The target is an AlpA family phage regulatory protein from Bradyrhizobium, or possibly one domain of it: MLEMDDTRKGPRRMLRIEQVLELVPVGRTTLMRMIERKEFPSGHFISPNKRVWYEDEIELWQGSLPAESRRKKSAQRRAKAGQLR

The starting binder is an antibody Fv with heavy and light variable domains: VH: EVQLQESGPSLVKPSQTLSLTCSVTGDSVTDGLWSWIRKFPGNKLEYMGYIAQSGRTHYHPSLKSRISITRDTSKNQYYLQLNSVTTEDTATYYCASIIQAVWGAGTTVTVSS VL: DIVLTQSPATLSVTPGDSVSLSCRASQSITDYLHWYQQKSHESPRLLIKYADASMSGIPSRFSGSGSGTDFTLSINSVETEDFGMYFCQQTTRSPLTFGGGTKLEIK

This is the structural model for those sequences.
């Protein structure tokens, strides 16, 4: 049986796009493209011009990134730079 | 590439503590979000909890009083400890990465007197 | 807690049939819904993330749709390798939860 006491007592922390960009170091245009492609959580509109994300949504998304893709791209960039020296 | 492997006992007596280890290869245990998930008889899945990159843990509320998820960065492992088990904790236990692109093979744990 | 109700519980089909599996959420989860396949004696495999985004390497016969509370996994022209369990999972709010599963079986 699931309890619902502690998670319902306080509001979840909301982040605006500027705060998300501090955590996810890409350009604003790139982030919007990622949302369109379902490569980043779509977030929530609290008004027509205000999109927010819950902090835990961003945390979960970060954990969904492929570890191989992160390491492989970094290694490939270093290897290519070494070859061009 | 990333591989996860569970290890631990297959039989635990009621009231004891279930301890499982997940060995991570191909990634650092500090670089992702690492989960424990269990599958009960009857094909029902329960997300037990996870440990975040920061070391912060998140537990299913029904397990909060008896679950612990920890990690050891030097061994590149993370762990499940579930206290005071009952026969209702009989399940196959999986370690997995968050939004579970990578899962371990699973380990079946029976709780029986 | 967000309850995900999958239907039908069992779906019996002949290879070549096209099928739809349903997942309904007890409250809106926007598009934070993910689909997994689990074949006998295997670990689950992520097929679709965020309702409709297929993972790399997943056959094109699998597609997802939906938003809010009603979600569908479609399999066009089921192949023999597709039989097994299918689970939906939500990640909009803790605790993270799975649906009860749909068993896809031959016949």
């Amino acid at each position: 049986m699931l309890e619902m006491d502690d998670t319902r007592k306080g509001p979840r922390r909301m982040l605006r796009i500027e705060q998300v960009l501090e955590l996810v170091p890409v350009g604003r245009t790139t982030l919007m493209r990622m949302i369109e492609r379902k490569e980043f959580p779509s977030g929530h509109f609290i008004s027509p011009n205000k999109r927010v994300w819950y902090e835990d949504e961003i945390e979960l998304w970060q954990g969904s990134l492929p570890a191989e893709s992160r390491r492989k791209k970094s290694a490939q960039r270093r290897a290519k730079a070494g070859q061009l020296r | 590439e990333v591989q996860l492997q569970e290890s631990g006992p297959s039989l635990v007596k009621p009231s004891q503590t279930l301890s499982l280890t997940c060995s991570v290869t191909g990634d650092s245990v500090t670089d992702g979000l690492w989960s424990w998930i269990r599958k009960f008889p009857g094909n029902k899945l329960e997300y037990m909890g996870y440990i975040a990159q920061s070391g912060r843990t998140h537990y299913h509320p029904s397990l909060k009083s008896r679950i612990s998820i920890t990690r050891d960065t030097s061994k590149n492992q993370y762990y499940l400890q579930l206290n005071s088990v009952t026969t209702e904790d009989t399940a196959t236990y999986y370690c997995a990465s968050i939004i579970q692109a990578v899962w371990g093979a699973g380990t079946t744990v029976t709780v029986s007197s | 807690d967000i309850v995900l109700t999958q239907s039908p519980a069992t779906l019996s089909v002949t290879p070549g049939d096209s099928v739809s599996l349903s997942c309904r959420a007890s409250q809106s989860i926007t598009d934070y819904l993910h689909w997994y396949q689990q074949k006998s004696h295997e670990s689950p495999r992520l097929l679709i993330k965020y309702a409709d985004a297929s993972m790399s390497g997943i056959p094109s016969r699998f597609s997802g749709s939906g938003s809010g509370t009603d979600f569908t996994l479609s399999i066009n022209s089921v192949e023999t390798e597709d039989f097994g369990m299918y689970f939906c999972q939500q990640t909009t709010r803790s605790p993270l939860t799975f649906g009860g599963g749909t068993k896809l079986e031959i016949k």

The site combines a helical stretch of the target, including E57, E59, L60, G63, S64, A67 and R70, with loop residues R12, K38, P41, S42 and G43 and the strand residue H44. Numbering is sequential along each chain. Antibody residues are marked heavy or light, and unmarked residues belong to the target. All structures and binding effects here are model predictions, and experiments might show otherwise. Each mutant is built from and compared with the best design so far, the incumbent.

The light L96F mutant is predicted to associate with the target more readily than the starting antibody. This CDR-L3 position rests against L60 both before and after. The broader aromatic ring probably covers that hydrophobic side chain better, even though heavy Y50 loses touch with L60 and light Y50 with P41. The mutant becomes the incumbent.

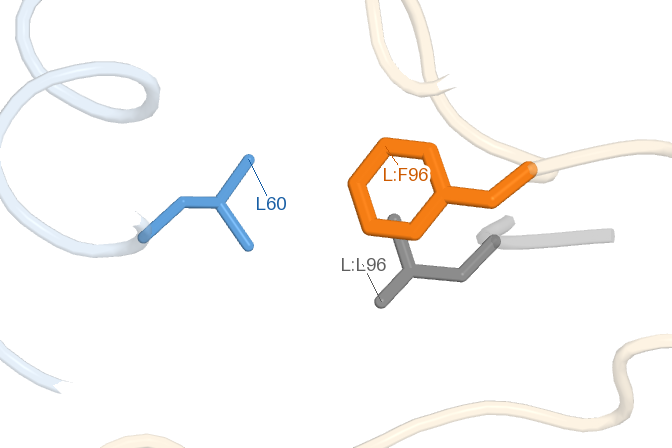
Light L96F beside target L60, with the old side chain gray, the new one orange and target residues blue. Only one of the repeated predictions is pictured each time, with dashes for its possible hydrogen bonds; only those that persist from model to model count as bonds in the text.

For heavy G32Q and L33H with light T92V, predicted affinity is higher than the incumbent's. In CDR-H1, heavy Q32 leans on G63, which the glycine only grazed. Heavy H33 keeps the leucine's contacts with E59, L60 and G63 and adds hydrogen bonds to the backbone of E59 and G63. Light V92 in CDR-L3 retains a backbone hydrogen bond with R12. The closer fit to the helix may explain the gain, though no substitution is tested alone. All three carry forward.

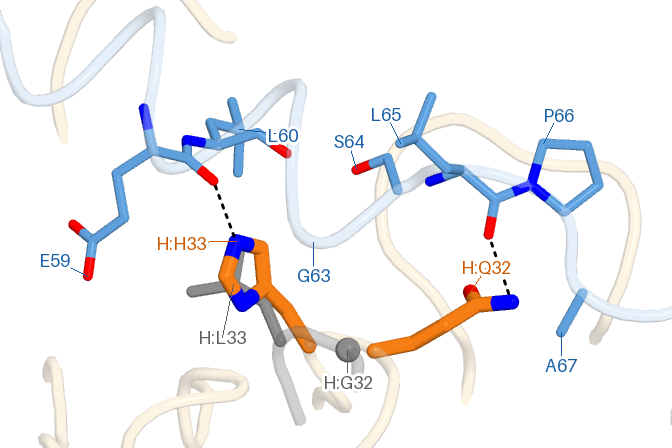
Heavy L33H and G32Q beside target E59, L60 and G63 through A67.

The binder is next changed by heavy A52F and G55I in CDR-H2 and light K49S in the framework. What follows is a large predicted impairment, with no reliable bound structure. Heavy A52 only brushed E59, light K49 only brushed K38, and heavy G55 had no lasting contact. Added bulk may disturb CDR-H2, but the contacts give no explanation.

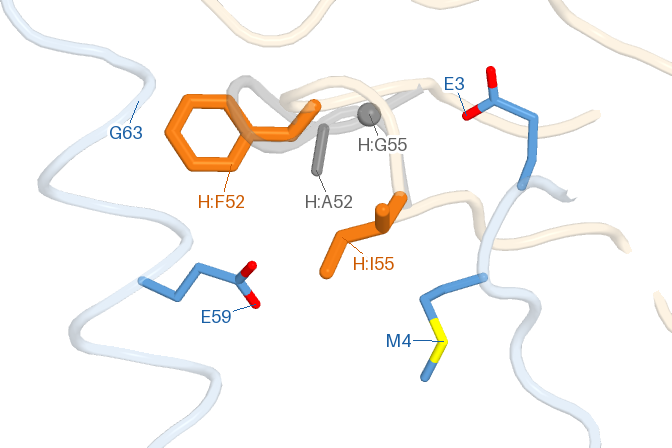
Heavy A52F and G55I, overlaid on the earlier pose, near target E3, M4, E59 and G63.

The mutant with heavy R56N and light Y32P and V92I is expected to associate less readily than the incumbent. In CDR-H2, the uncharged asparagine gives up a salt bridge to E59 and contact with M4. In CDR-L1, proline barely reaches E57, whereas the tyrosine lay against P41 and hydrogen bonded to E57 and the G43 backbone. Light I92 keeps its bond to R12 and adds contact with E57, apparently too little to compensate.

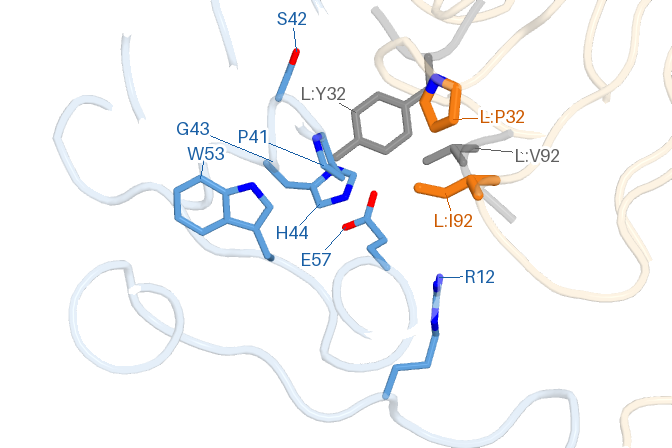
Light Y32P and V92I near target R12, P41 through H44, W53 and E57.

With heavy Q32E and light T30I and A53V, computed affinity is far lower, and the complex cannot be modelled with confidence. The original residues touched G63, H44 and K38, respectively. A new charge against the helix could be responsible, as could crowding in CDR-L1 or CDR-L2.

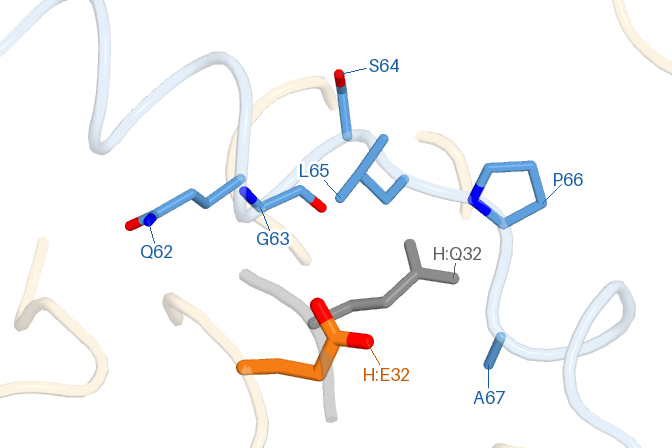
Heavy Q32E beside target Q62 through A67.

Heavy I98V trims a CDR-H3 side chain, with no net effect on predicted binding. Valine still meets L60, and heavy Q53 gains a hydrogen bond to the G63 backbone. Either branched hydrophobic residue seems adequate here, and the incumbent keeps isoleucine.

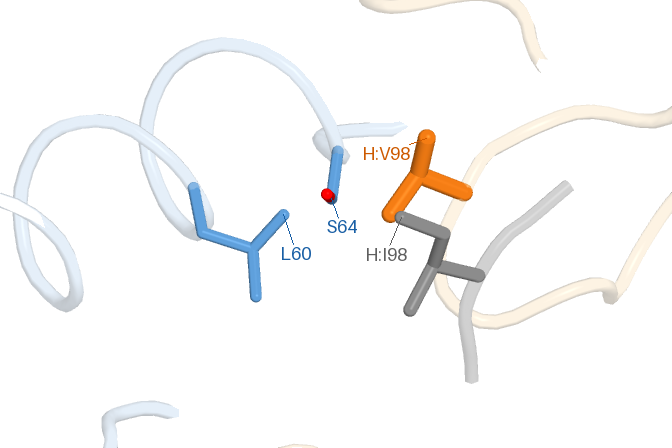
Heavy I98V beside target L60 and S64.

The light T30H, Y32G and Y50H mutant is predicted to associate much less readily, and finds no dependable pose. Light T30 had touched H44, while light Y50 in CDR-L2 lay against K38 and shared a backbone hydrogen bond with it. Glycine at light 32 removes both the ring and the hydroxyl that served P41, G43 and E57, a plausible part of the loss.

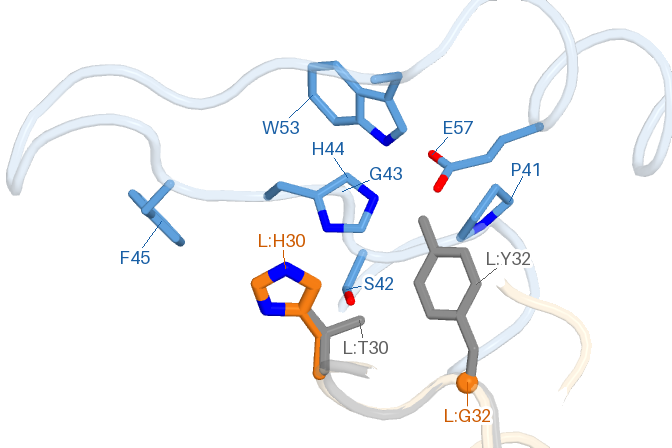
Light Y32G and T30H, overlaid on the earlier pose, near target P41 through F45, W53 and E57.

For heavy Q32G with light D52S and R93S, modelled affinity is lower. Heavy 32 and heavy Q53 both lose their hold on G63, and serine at light 52 in CDR-L2 cannot maintain the salt bridge to K38. Light R93S in CDR-L3 removes a positive charge close to R12, which might ease repulsion, but any benefit appears to be outweighed.

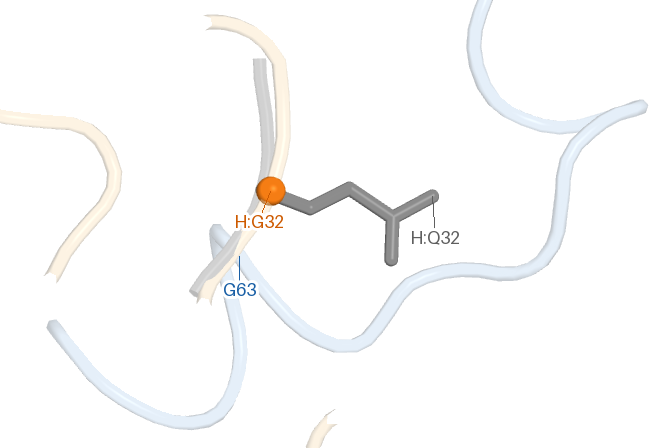
Heavy Q32G near target G63, with the old binder overlaid on the new pose.

The binder now takes heavy D31G and I99L and light S94L. The predicted result is enhanced binding, in a shifted pose. In CDR-H3, heavy L99 settles against L60 and S64, where the incumbent's isoleucine made no lasting contact. Heavy G31 in CDR-H1 only skims L65 and R70, and light 94 in CDR-L3 stays clear of the target. Heavy D27 gains a hydrogen bond to the A67 backbone, heavy Q32 reaches L65, and heavy I98 reaches S64. Leucine branches farther from the backbone than isoleucine and may fit the helix better, although the extra freedom of glycine could also matter. This mutant becomes the incumbent.

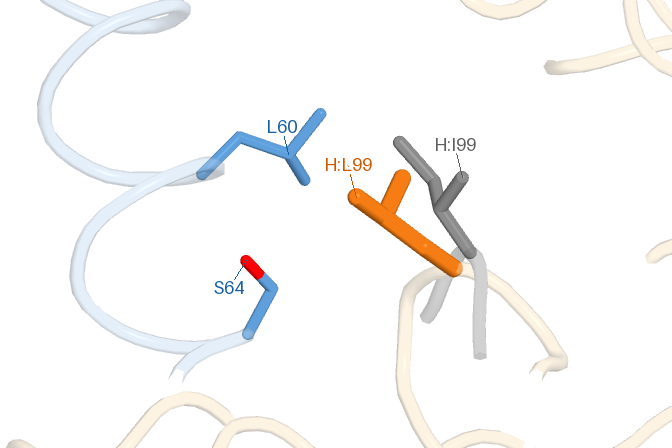
Heavy I99L beside target L60 and S64.

The light Y50Q, D52W and A53K mutant is expected to associate far less readily, with no credible complex emerging. All three CDR-L2 residues had contacted K38. Removing the aromatic ring and the acidic partner while adding a positive charge probably makes a poor setting for that lysine.

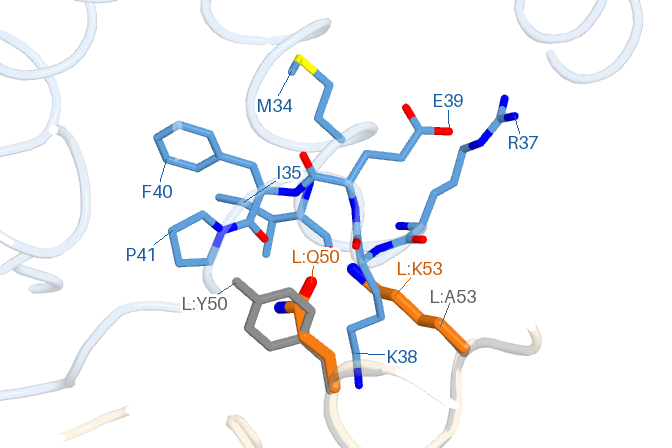
Light Y50Q and A53K, overlaid on the earlier pose, near target M34, I35 and R37 through P41.

For heavy Q32E with light Y32H and D52Y, predicted affinity is much lower, and the binding geometry is uncertain. Heavy Q32 had rested on L65 and P66, a nonpolar surface with little to offer a charge. Histidine at light 32 may be too short to bond as tyrosine did, and light D52Y removes a salt bridge to K38. Their separate costs are unknown.

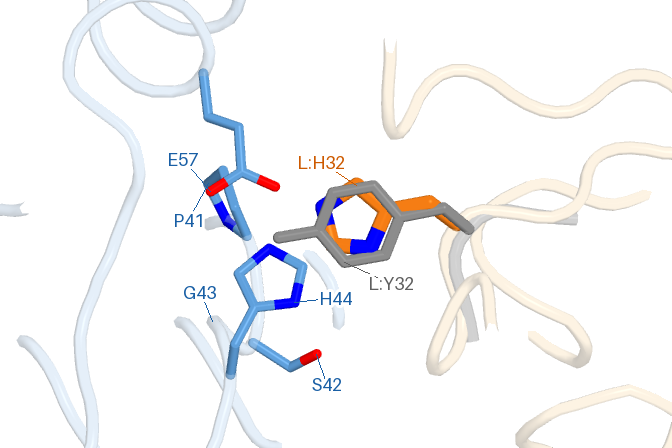
Light Y32H near target P41 through H44 and E57.

Heavy L99N is combined with light D31F and A53V. A large predicted impairment follows, without a trustworthy pose. Asparagine puts a polar group where leucine covered L60. Phenylalanine in CDR-L1 can reproduce neither the aspartate's salt bridge to K38 nor its hydrogen bond to S42, and valine adds bulk beside K38. Any of these could contribute.

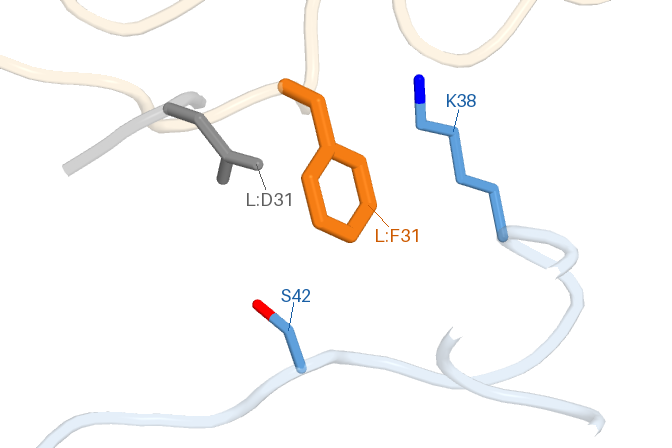
Light D31F beside target K38 and S42.

The light Y32K mutant is modelled as associating far less readily than the incumbent. Lysine forms a salt bridge with E57, but loses the tyrosine's packing against P41, H44 and E57 and its hydrogen bond to the G43 backbone. Light Y50 also slips off P41. Because this substitution stands alone, the lesson is direct: a matching charge does not replace this tyrosine, probably because its ring and hydroxyl fit several neighbors at once.

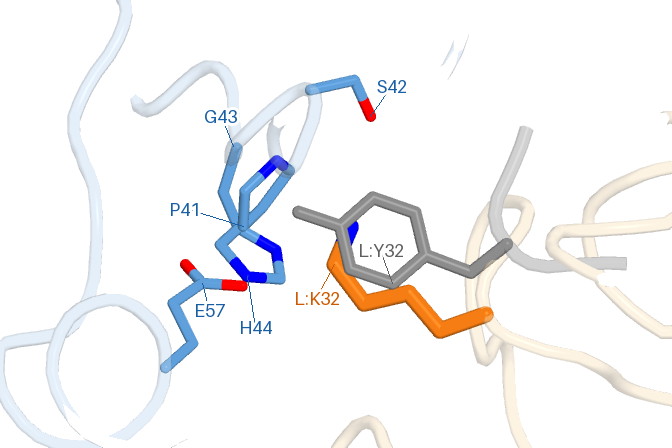
Light Y32K near target P41 through H44 and E57.

With heavy I98L and light Y32F and Y50K, computed affinity is far lower, and no pose is convincing. Phenylalanine keeps the ring at light 32 but lacks the hydrogen-bonding hydroxyl. Lysine at light 50 brings like charge toward K38, and heavy I98L reshapes a side chain that met L60 and S64. The hydroxyl may matter, but this combination cannot establish it.

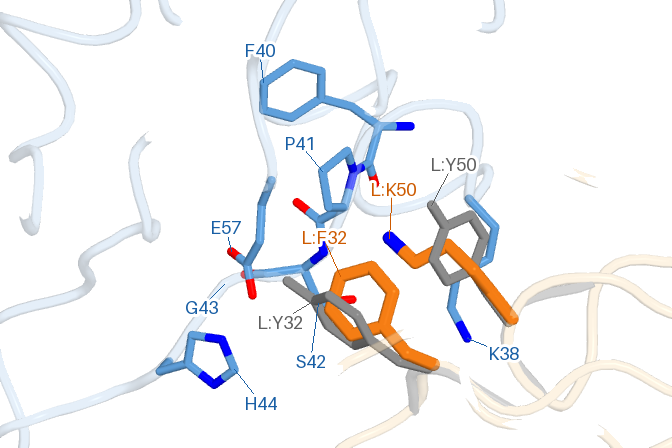
Light Y32F and Y50K, overlaid on the earlier pose, near target K38, F40 through H44 and E57.

The binder is changed by light Y50F, D52P and V92M, and predicted binding is severely impaired. Light F50 still lies against K38 and P41, but the backbone hydrogen bond is gone. Light P52 touches K38 without pairing with its charge, and light M92 trades the bond to R12 for contact with H44. Nonpolar contact seems a poor replacement for these polar links.

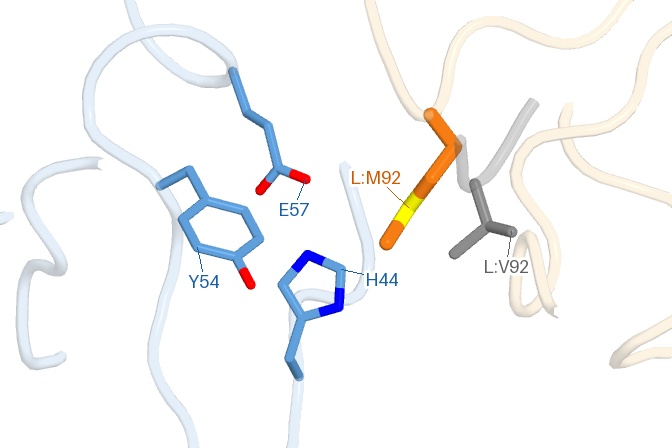
Light V92M near target H44, Y54 and E57.

The mutant with heavy Q53K and I98V and light S54L is predicted to associate about as readily as the incumbent. Heavy 53 in CDR-H2 still meets G63, heavy 98 still meets L60 and S64, and light 54 in CDR-L2 remains out of contact. Heavy Y50 regains L60 and heavy K64 pairs with D5, to no clear advantage. The incumbent stays.

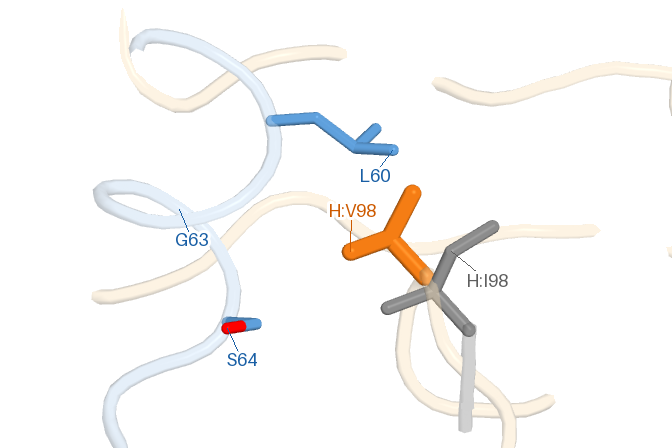
Heavy I98V beside target L60, G63 and S64.

For heavy G31L and L99V with light R93L, expected affinity is much lower. The shorter heavy V99 no longer holds L60 or S64, and heavy L31 finds no partner. Heavy D27, Q32 and Q53 also lose interactions along the helix. Light L93 rests against R12 without the former like charge, but that does not appear to offset the loosened heavy chain.

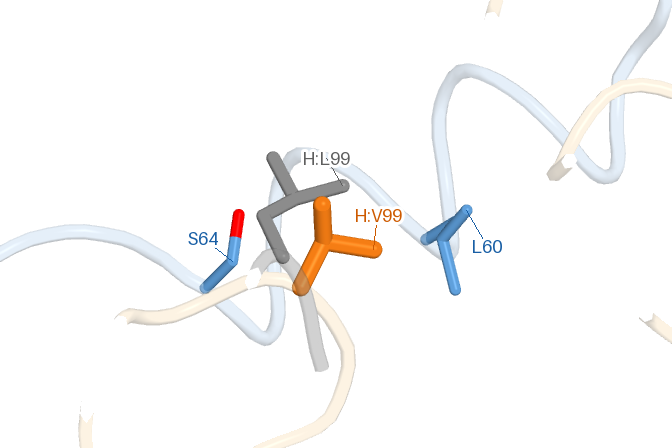
Heavy L99V near target L60 and S64.

Heavy D27Y and L99I are introduced with light D31E. What follows is a large predicted impairment. In CDR-H1, heavy Y27 still touches A67 but loses the hydrogen bond to its backbone and the salt bridge to R70. Heavy I99, like valine, makes no lasting contact, while light E31 preserves the links to K38 and S42. The heavy substitutions are therefore the likelier causes.

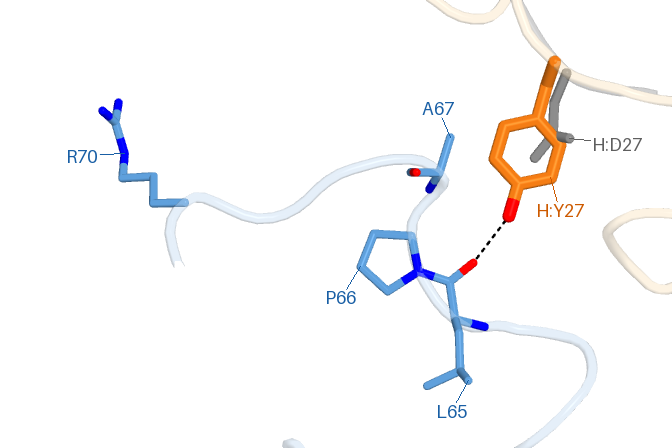
Heavy D27Y near target L65, P66, A67 and R70.

The best design overall carries heavy D31G, G32Q, L33H and I99L with light T92V, S94L and L96F. It is predicted to bind far better than the starting antibody, with moderate confidence in the modelled interface. Its sequence is: VH: EVQLQESGPSLVKPSQTLSLTCSVTGDSVTGQHWSWIRKFPGNKLEYMGYIAQSGRTHYHPSLKSRISITRDTSKNQYYLQLNSVTTEDTATYYCASILQAVWGAGTTVTVSS VL: DIVLTQSPATLSVTPGDSVSLSCRASQSITDYLHWYQQKSHESPRLLIKYADASMSGIPSRFSGSGSGTDFTLSINSVETEDFGMYFCQQTVRLPFTFGGGTKLEIK

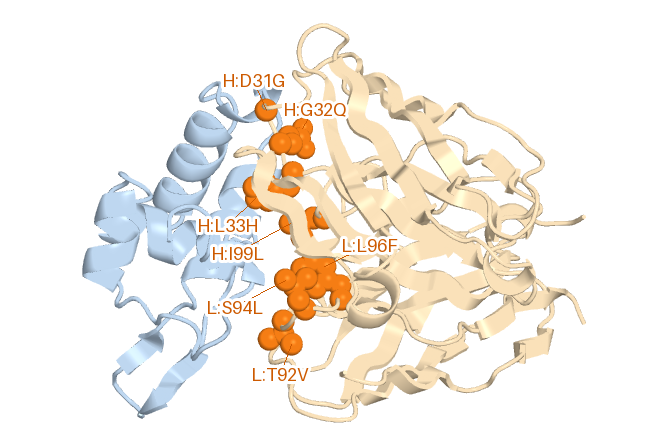
The final complex, with the target pale blue, the binder pale orange and side chains that differ from the start as orange spheres.

The predictions favor hydrophobic cover for L60 and its surroundings: phenylalanine at light 96, leucine at heavy 99, and isoleucine or valine at heavy 98. Farther along the helix, they favor heavy H33 bonding to the backbone and neutral heavy Q32 against L65 and P66, although both were gained in combination. Tyrosine at light 32 has direct support as the partner of P41, G43, H44 and E57. For the target's basic residues, the models favor acids, with heavy D27 facing R70 and light D31 and D52 facing K38 alongside light Y50. They also favor keeping the backbone bond between light 92 and R12.

The predictions argue against replacing light Y32, even with a charge that complements E57. Less directly, they disfavor stripping acids from around K38 or adding positive charge there, placing glutamate at heavy 32, and using polar or beta-branched residues at heavy 99.